# Side-chain replacements in a minibinder against a Gordonia YbaB/EbfC protein

The surface covered by the binder was a largely hydrophobic stretch of helices, with charged residues along its edges and a long loop to one side. It belongs to a YbaB/EbfC family DNA-binding protein from Gordonia, and the binder was a three-helix design of 66 residues.

Target sequence: MAAMGSPLDFESIIDEIAGSVHRFRNETAAITERLRALTADAWSSDELVRIWVNARGVVIDTHIDLDDLHTVTPDELAASVTEATQKAARAVAAKAAALQNQLWEHATKDGPRIEGLEQFRGIEPEVSLAPPNAEERRRRTT

Starting binder sequence: SVSPAIPAIAFWVALIILSQDLSDEEEEDLLRGLYDFVRAEHGIFDPDRYESDRERLAAAMRRALT

The predicted pose of the binder on its target:
Amino acid sequence: MAAMGSPLDFESIIDEIAGSVHRFRNETAAITERLRALTADAWSSDELVRIWVNARGVVIDTHIDLDDLHTVTPDELAASVTEATQKAARAVAAKAAALQNQLWEHATKDGPRIEGLEQFRGIEPEVSLAPPNAEERRRRTT
Amino acid sequence: SVSPAIPAIAFWVALIILSQDLSDEEEEDLLRGLYDFVRAEHGIFDPDRYESDRERLAAAMRRALT
């Protein structure tokens, strides 16, 4: 595919992009602030553990509802922590996706229809929620 | 004239950067993807300017998002 000189130079393209993005940021600041400040929480299904996460899915608080230290095994408690963390992470991701869709609709409500653009709607980096396998468990972290 | 796909994809890139606390490497990869899309869409193929144009677009995006 041959490269061609365009009458529209690259600086003009940069200026158009930067201006559009600047207006977008100014017009959507309230929604963007809500995205940055999102939290979510979830209980494990046994109602033993409640986990709060921030917008990135990082745990920011934990509650364990135990009446007696001997009513659960360590394995059961560990499973409840994992479950509640996974549920909370999915919950904040869902809230974020809803706000991102609002921003997308704001950005495109009067714009031209573009084929294939929908492939970028609601895209988030996929982050594994699965526990580490045996090889990963043997690895030392730094 | 600038392809209408360009502002739409730039908005999506901005949304990802603003909403997801990306590492510097993740952000750089995303901005490189934006540049590659712009280059392909408009046929801008000056190999002597590839790196500098990529860096200029990334810097412009970062300024617009601050």

All structures and changes in binding were computed, not measured. Each candidate was built on the reference, the best design up to that point, and compared with it.

## 1. P4V/D53E

Binder P4, in helix 1, rested on target I114, and binder D53, in helix 3, on target F10. Relative to the starting design, P4V/D53E was predicted to bind worse and was dropped. It could not be placed reliably on the target, and neither replacement could be singled out.

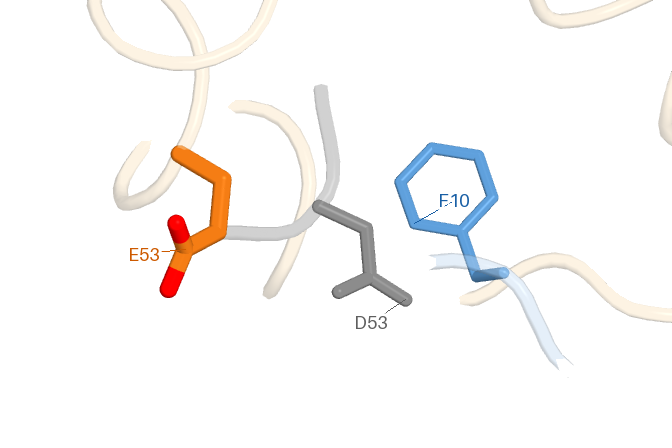
D53E overlaid on the reference pose beside target F10, with the old side chain gray, the new one orange and the target blue. Only one of the repeated predictions is pictured each time, with dashes for its possible hydrogen bonds; the text goes by what most predictions agree on, which may be fewer bonds.

## 2. A5H/L65H

Binder A5 grazed target I114, while binder L65 lay against target V21 and hydrogen-bonded through its backbone to target R25. With A5H/L65H, the predicted complex weakened, and the reference stood. No dependable pose emerged; a polar imidazole may have suited one or both hydrophobic neighbours poorly.

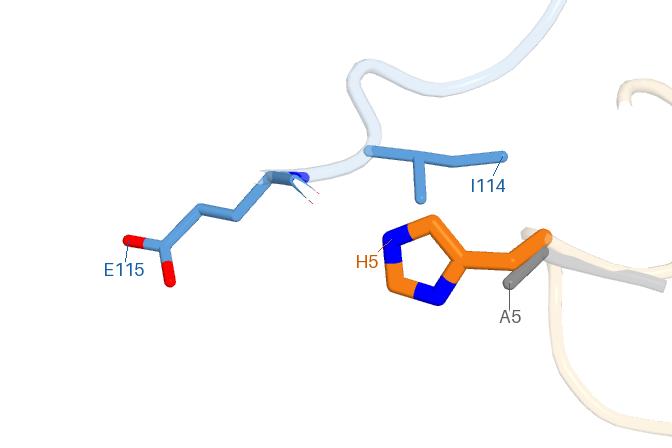
A5H overlaid on the reference pose, with target I114 and E115.

## 3. M61N

M61, in binder helix 3, lay across target I17 and V21. The M61N variant showed reduced predicted binding and was set aside. Its placement was uncertain, but a short amide would probably cover these aliphatic residues less well than methionine.

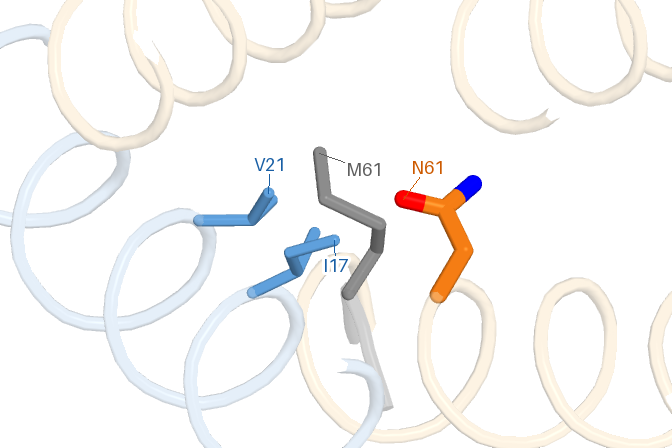
M61N with target I17 and V21.

## 4. R56F/A60I

On the same helix, R56 formed a salt bridge with target E11, and A60 just reached target I14 and A18. Predicted binding by R56F/A60I trailed that of the reference, which was kept. There was no reliable pose, though losing the charge pair and crowding the alanine site were both plausible causes.

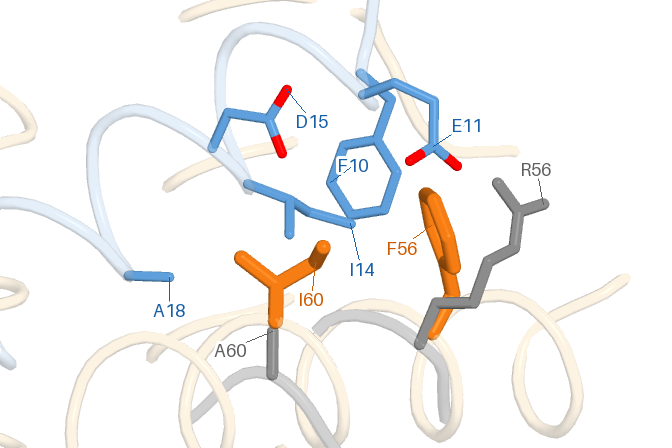
R56F/A60I overlaid on the reference pose, with target F10, E11, I14, D15 and A18.

## 5. G43S/F45I

G43S/F45I changed binder loop residues that had no lasting contact with the target. The result was predicted to be about as tight a binder as the reference and was not kept. Neither new residue engaged the target, and binder I44 left target F10 at no apparent cost.

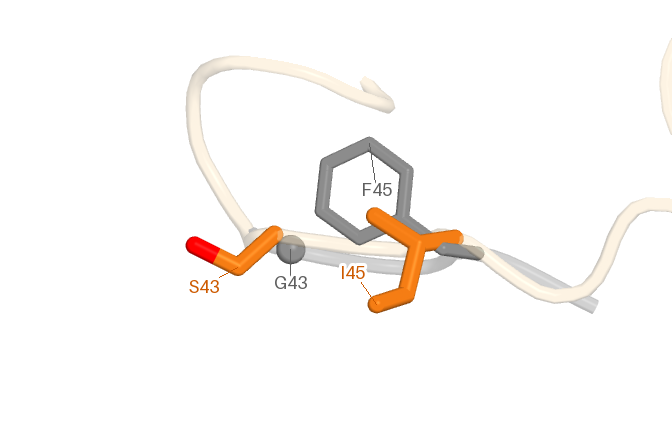
G43S/F45I, with the old binder overlaid on the new pose and no target residue near enough to draw.

## 6. I9Y/T66Q

I9, in binder helix 1, sat against target L117 and F120, and the binder's terminal T66 brushed target R25. According to the model, I9Y/T66Q likely enhanced binding, and it became the reference. Y9 only skimmed target F120 and Q66 only skimmed target R25, so the contacts did not explain the gain.

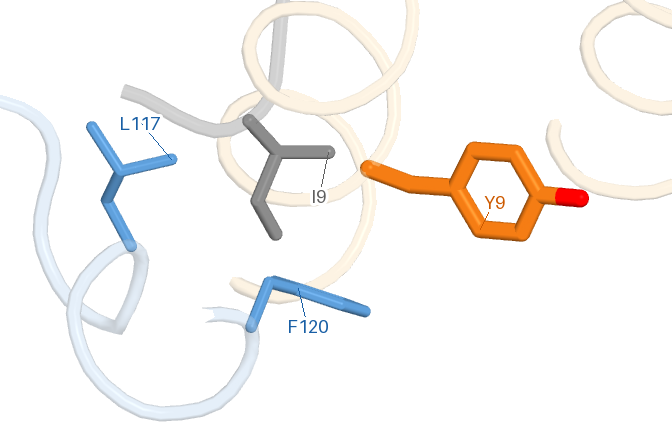
I9Y with target L117 and F120.

## 7. A14W

A14, in binder helix 1, touched target V21. Compared with the reference, A14W was predicted to bind worse and was discarded. The indole reached target V21 and R25, but the binder shifted, parting its F11 from target V21, its L15 from target F24 and its A64 from target A18. The ring was probably too large for the original seating.

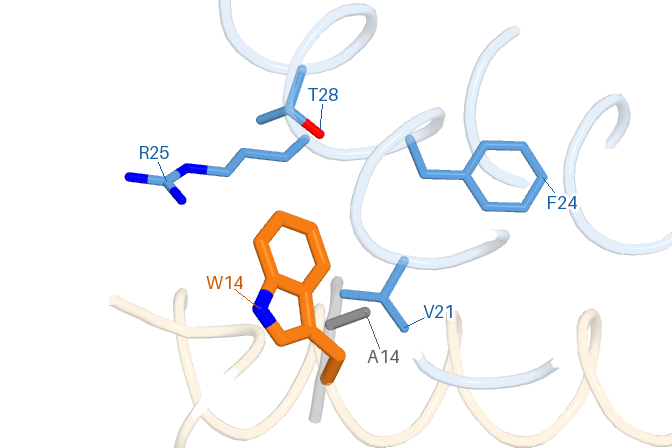
A14W with target V21, F24, R25 and T28.

## 8. A64Y

A64, late in binder helix 3, nestled among target A18, V21 and H22. Owing to A64Y, the modelled complex weakened severely, so alanine stayed. No convincing pose remained, suggesting that a hollow fitting a methyl group could not take a phenol ring.

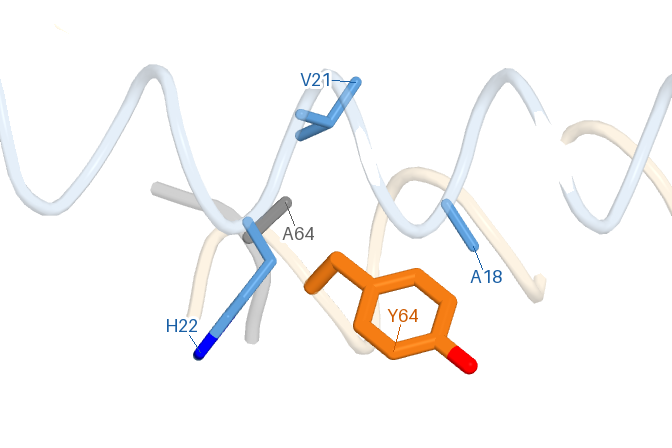
A64Y with target A18, V21 and H22.

## 9. W12Q

W12, in binder helix 1, leaned on target F120 and hydrogen-bonded to the backbone of target I123. The W12Q variant showed improved predicted binding and was carried forward.

Q12 fitted against target W104, T108 and I114 and hydrogen-bonded to the target backbone at P112 and I114. Binder A8 also met target G111, and binder I16 met target L117. An amide can both donate and accept hydrogen bonds, which probably let it satisfy the loop's exposed backbone better than an indole could.

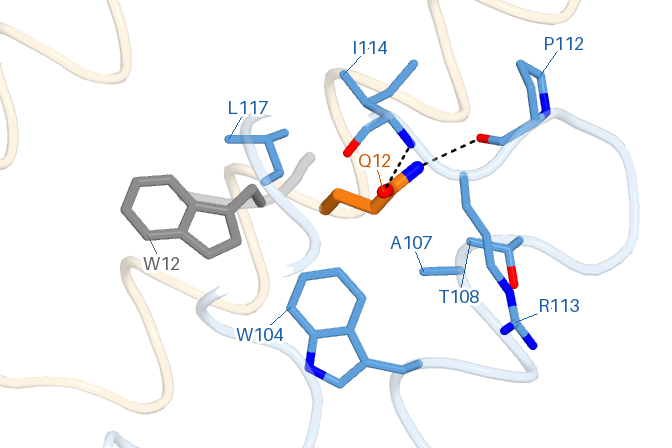
W12Q with target W104, T108, P112, I114 and their neighbours.

## 10. A5M/P7Q

Early in binder helix 1, A5 touched target P112, while P7 had no persistent partner. Computed binding by A5M/P7Q resembled that of the reference, which was retained. M5 stayed on target P112, and Q7 grazed target S20. Gains elsewhere, including a backbone hydrogen bond from binder V2 to target E16, may have been offset by losses at target F10 and R25.

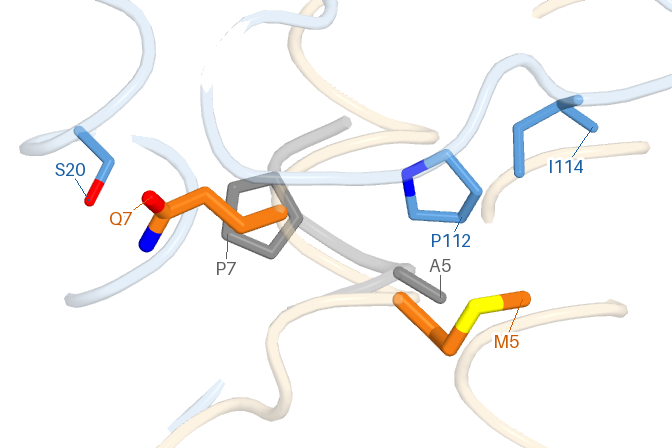
A5M/P7Q with target S20, P112 and I114.

## 11. L15A/Y35F

Binder L15 sat among target F24, L103 and W104, and Y35, in binder helix 2, met target F10. L15A/Y35F gave a far looser predicted binder, with no trustworthy pose, and was rejected. Withdrawing leucine from a hydrophobic cluster seemed more costly than removing a hydroxyl, but the replacements were not tested separately.

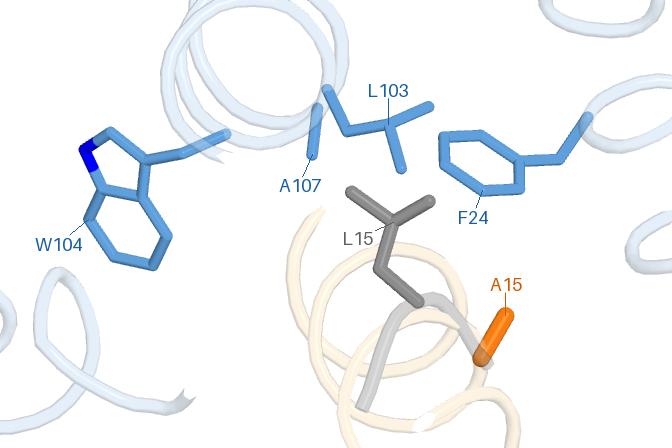
L15A with target F24, L103, W104 and A107.

## 12. S1M/V13W

Binder S1 and V13 made glancing contact with target L8 and L117, respectively. In the model, S1M/V13W greatly diminished binding, and it went no further. M1 still grazed target L8, and W13 only brushed target I114. Binder M61 gained packing, but binder A5, F11 and F45 lost their hold on target P112, V21 and F10, respectively. Tryptophan's bulk may have disturbed the fit, although these changes hardly explained so large a drop.

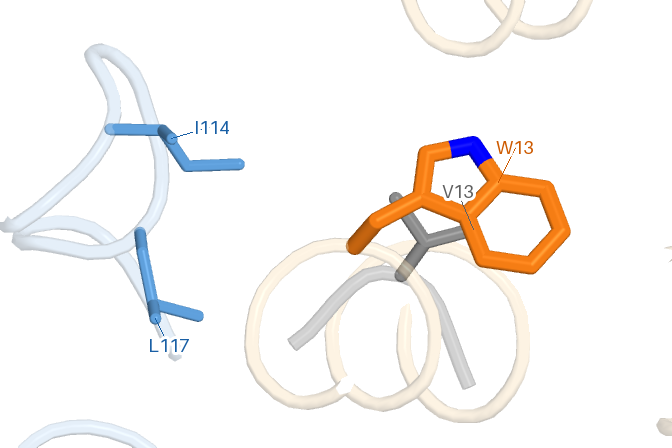
V13W with target I114 and L117.

## 13. F11N/F45N

Binder F11 covered target S20, V21, F24 and A107, and binder F45 by now touched target F10. Relative to the reference, F11N/F45N was expected to bind about the same, and it was not adopted. N11 hydrogen-bonded to target S20 and still met target F24, while N45 made no steady contact. That bond and new packing by binder A10, A14 and V38 may have offset the losses, which included binder Q12's hydrogen bonds to the target loop.

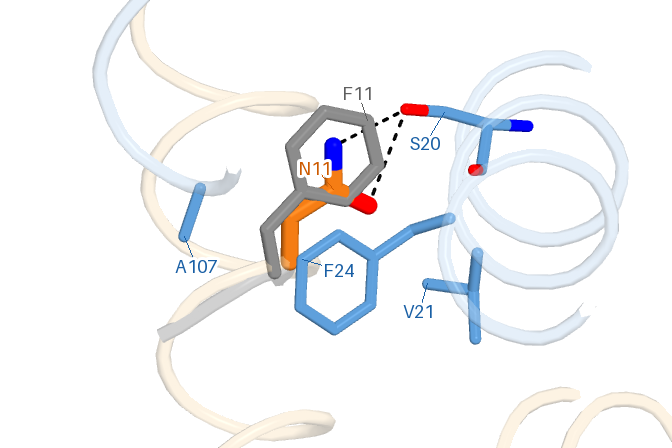
F11N with target S20, V21, F24 and A107.

## 14. Q12A/I16Y

Binder Q12 held the target backbone at P112 and I114, and I16, a turn along the binder helix, lay against target W104, L117 and F120. With Q12A/I16Y, the predicted complex weakened sharply, and the reference stood. The pose was unresolved. Alanine cannot make the amide's hydrogen bonds and tyrosine may have crowded its site, so either could have contributed.

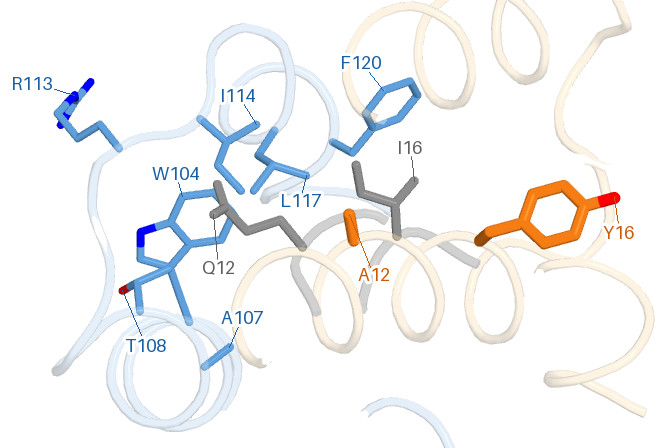
Q12A/I16Y with target W104, T108, I114, L117, F120 and their neighbours.

## 15. L65I

L65, ending binder helix 3, touched target V21 and made a backbone hydrogen bond to target R25. The L65I variant showed essentially unchanged predicted binding, leaving the reference in place. I65 gave up the packing but kept the bond, which needs no particular side chain. A new contact between binder Q20 and target F120 may have helped compensate.

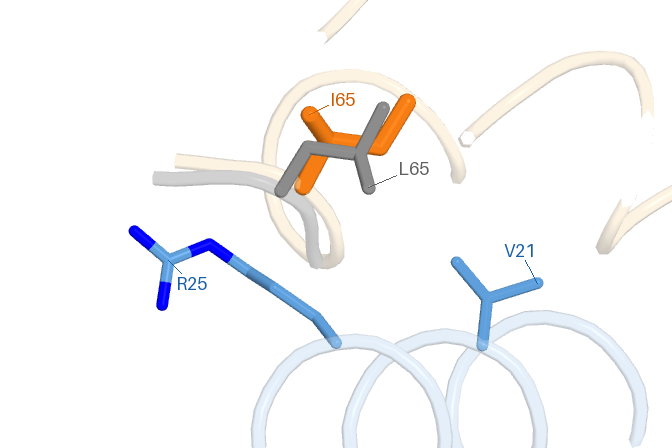
L65I with target V21 and R25.

## 16. S19T

S19, at the end of binder helix 1, lightly touched target E124. Predicted binding by S19T surpassed that of the reference, and the replacement was kept. T19 settled against target L35, and binder L18 reached target R25. Threonine's extra methyl group probably supplied a hydrophobic surface for the target leucine while preserving the hydroxyl.

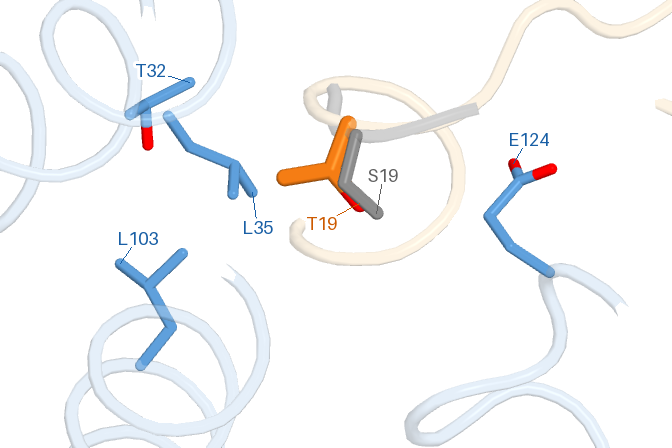
S19T with target T32, L35, L103 and E124.

## 17. P7L/L65I

Binder P7 still lacked a steady partner, while binder L65 lay against target V21 and R25, with a backbone hydrogen bond to the latter. P7L/L65I produced a tighter predicted binder and became the reference. L7 grazed target I17 and S20, I65 kept only faint contact with target V21 and R25, and binder V2 gained a backbone hydrogen bond to target E16 and packing on target I17.

L65I alone had made little difference on an earlier reference, which pointed tentatively to P7L. Removing proline may have steadied helix 1, but A5M/P7Q had brought no gain, so leucine's hydrophobicity may also have mattered.

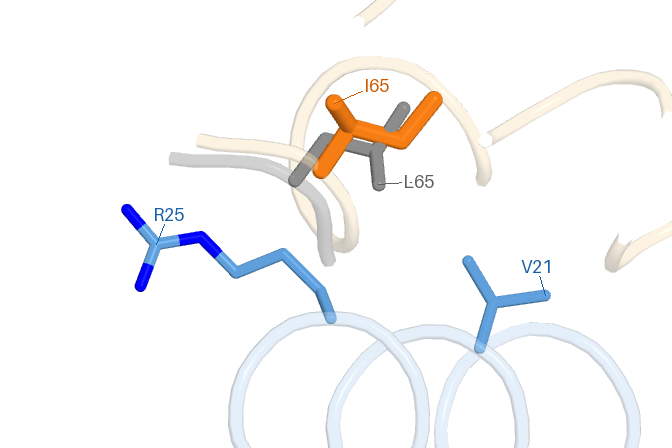
L65I, from the P7L/L65I candidate, with target V21 and R25.

## The final design and what the target favors

The best design carried P7L/I9Y/W12Q/S19T/L65I/T66Q. It was predicted to bind far better than the start, with a confidently modelled interface.

Final binder sequence: SVSPAILAYAFQVALIILTQDLSDEEEEDLLRGLYDFVRAEHGIFDPDRYESDRERLAAAMRRAIQ

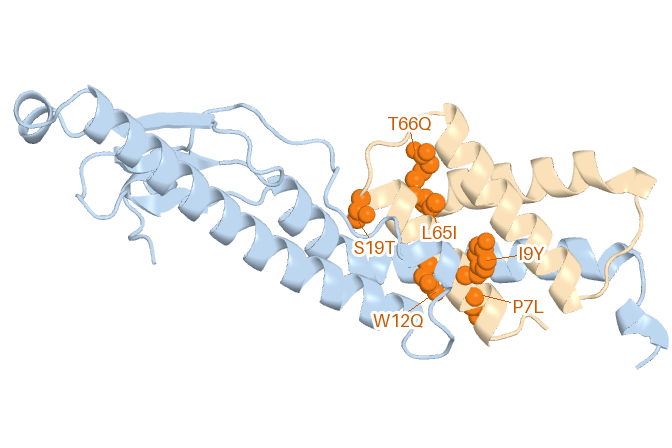
The final complex, with the target pale blue, the binder pale orange and side chains differing from the start as orange spheres.

The predictions favored an interface carried mainly by binder helices 1 and 3. In helix 1, that meant aliphatic L15 and I16 around target W104, glutamine at position 12 to pair with the target loop's backbone, and threonine at 19 against target L35. Binder L7 and Y9 were favored only as members of paired replacements. In helix 3, the predictions favored hydrophobic M61 against target V21 and, less certainly, positively charged R56 opposite target E11.

In the models, binder positions 11, 43, 45 and 65 tolerated some change. The clearest things to avoid were large aromatics in place of the close-fitting binder A14 and A64, and a short polar residue at 61. Paired replacements also cautioned against bulky rings at binder positions 13 and 16, and against trimming 12 or 15 to alanine.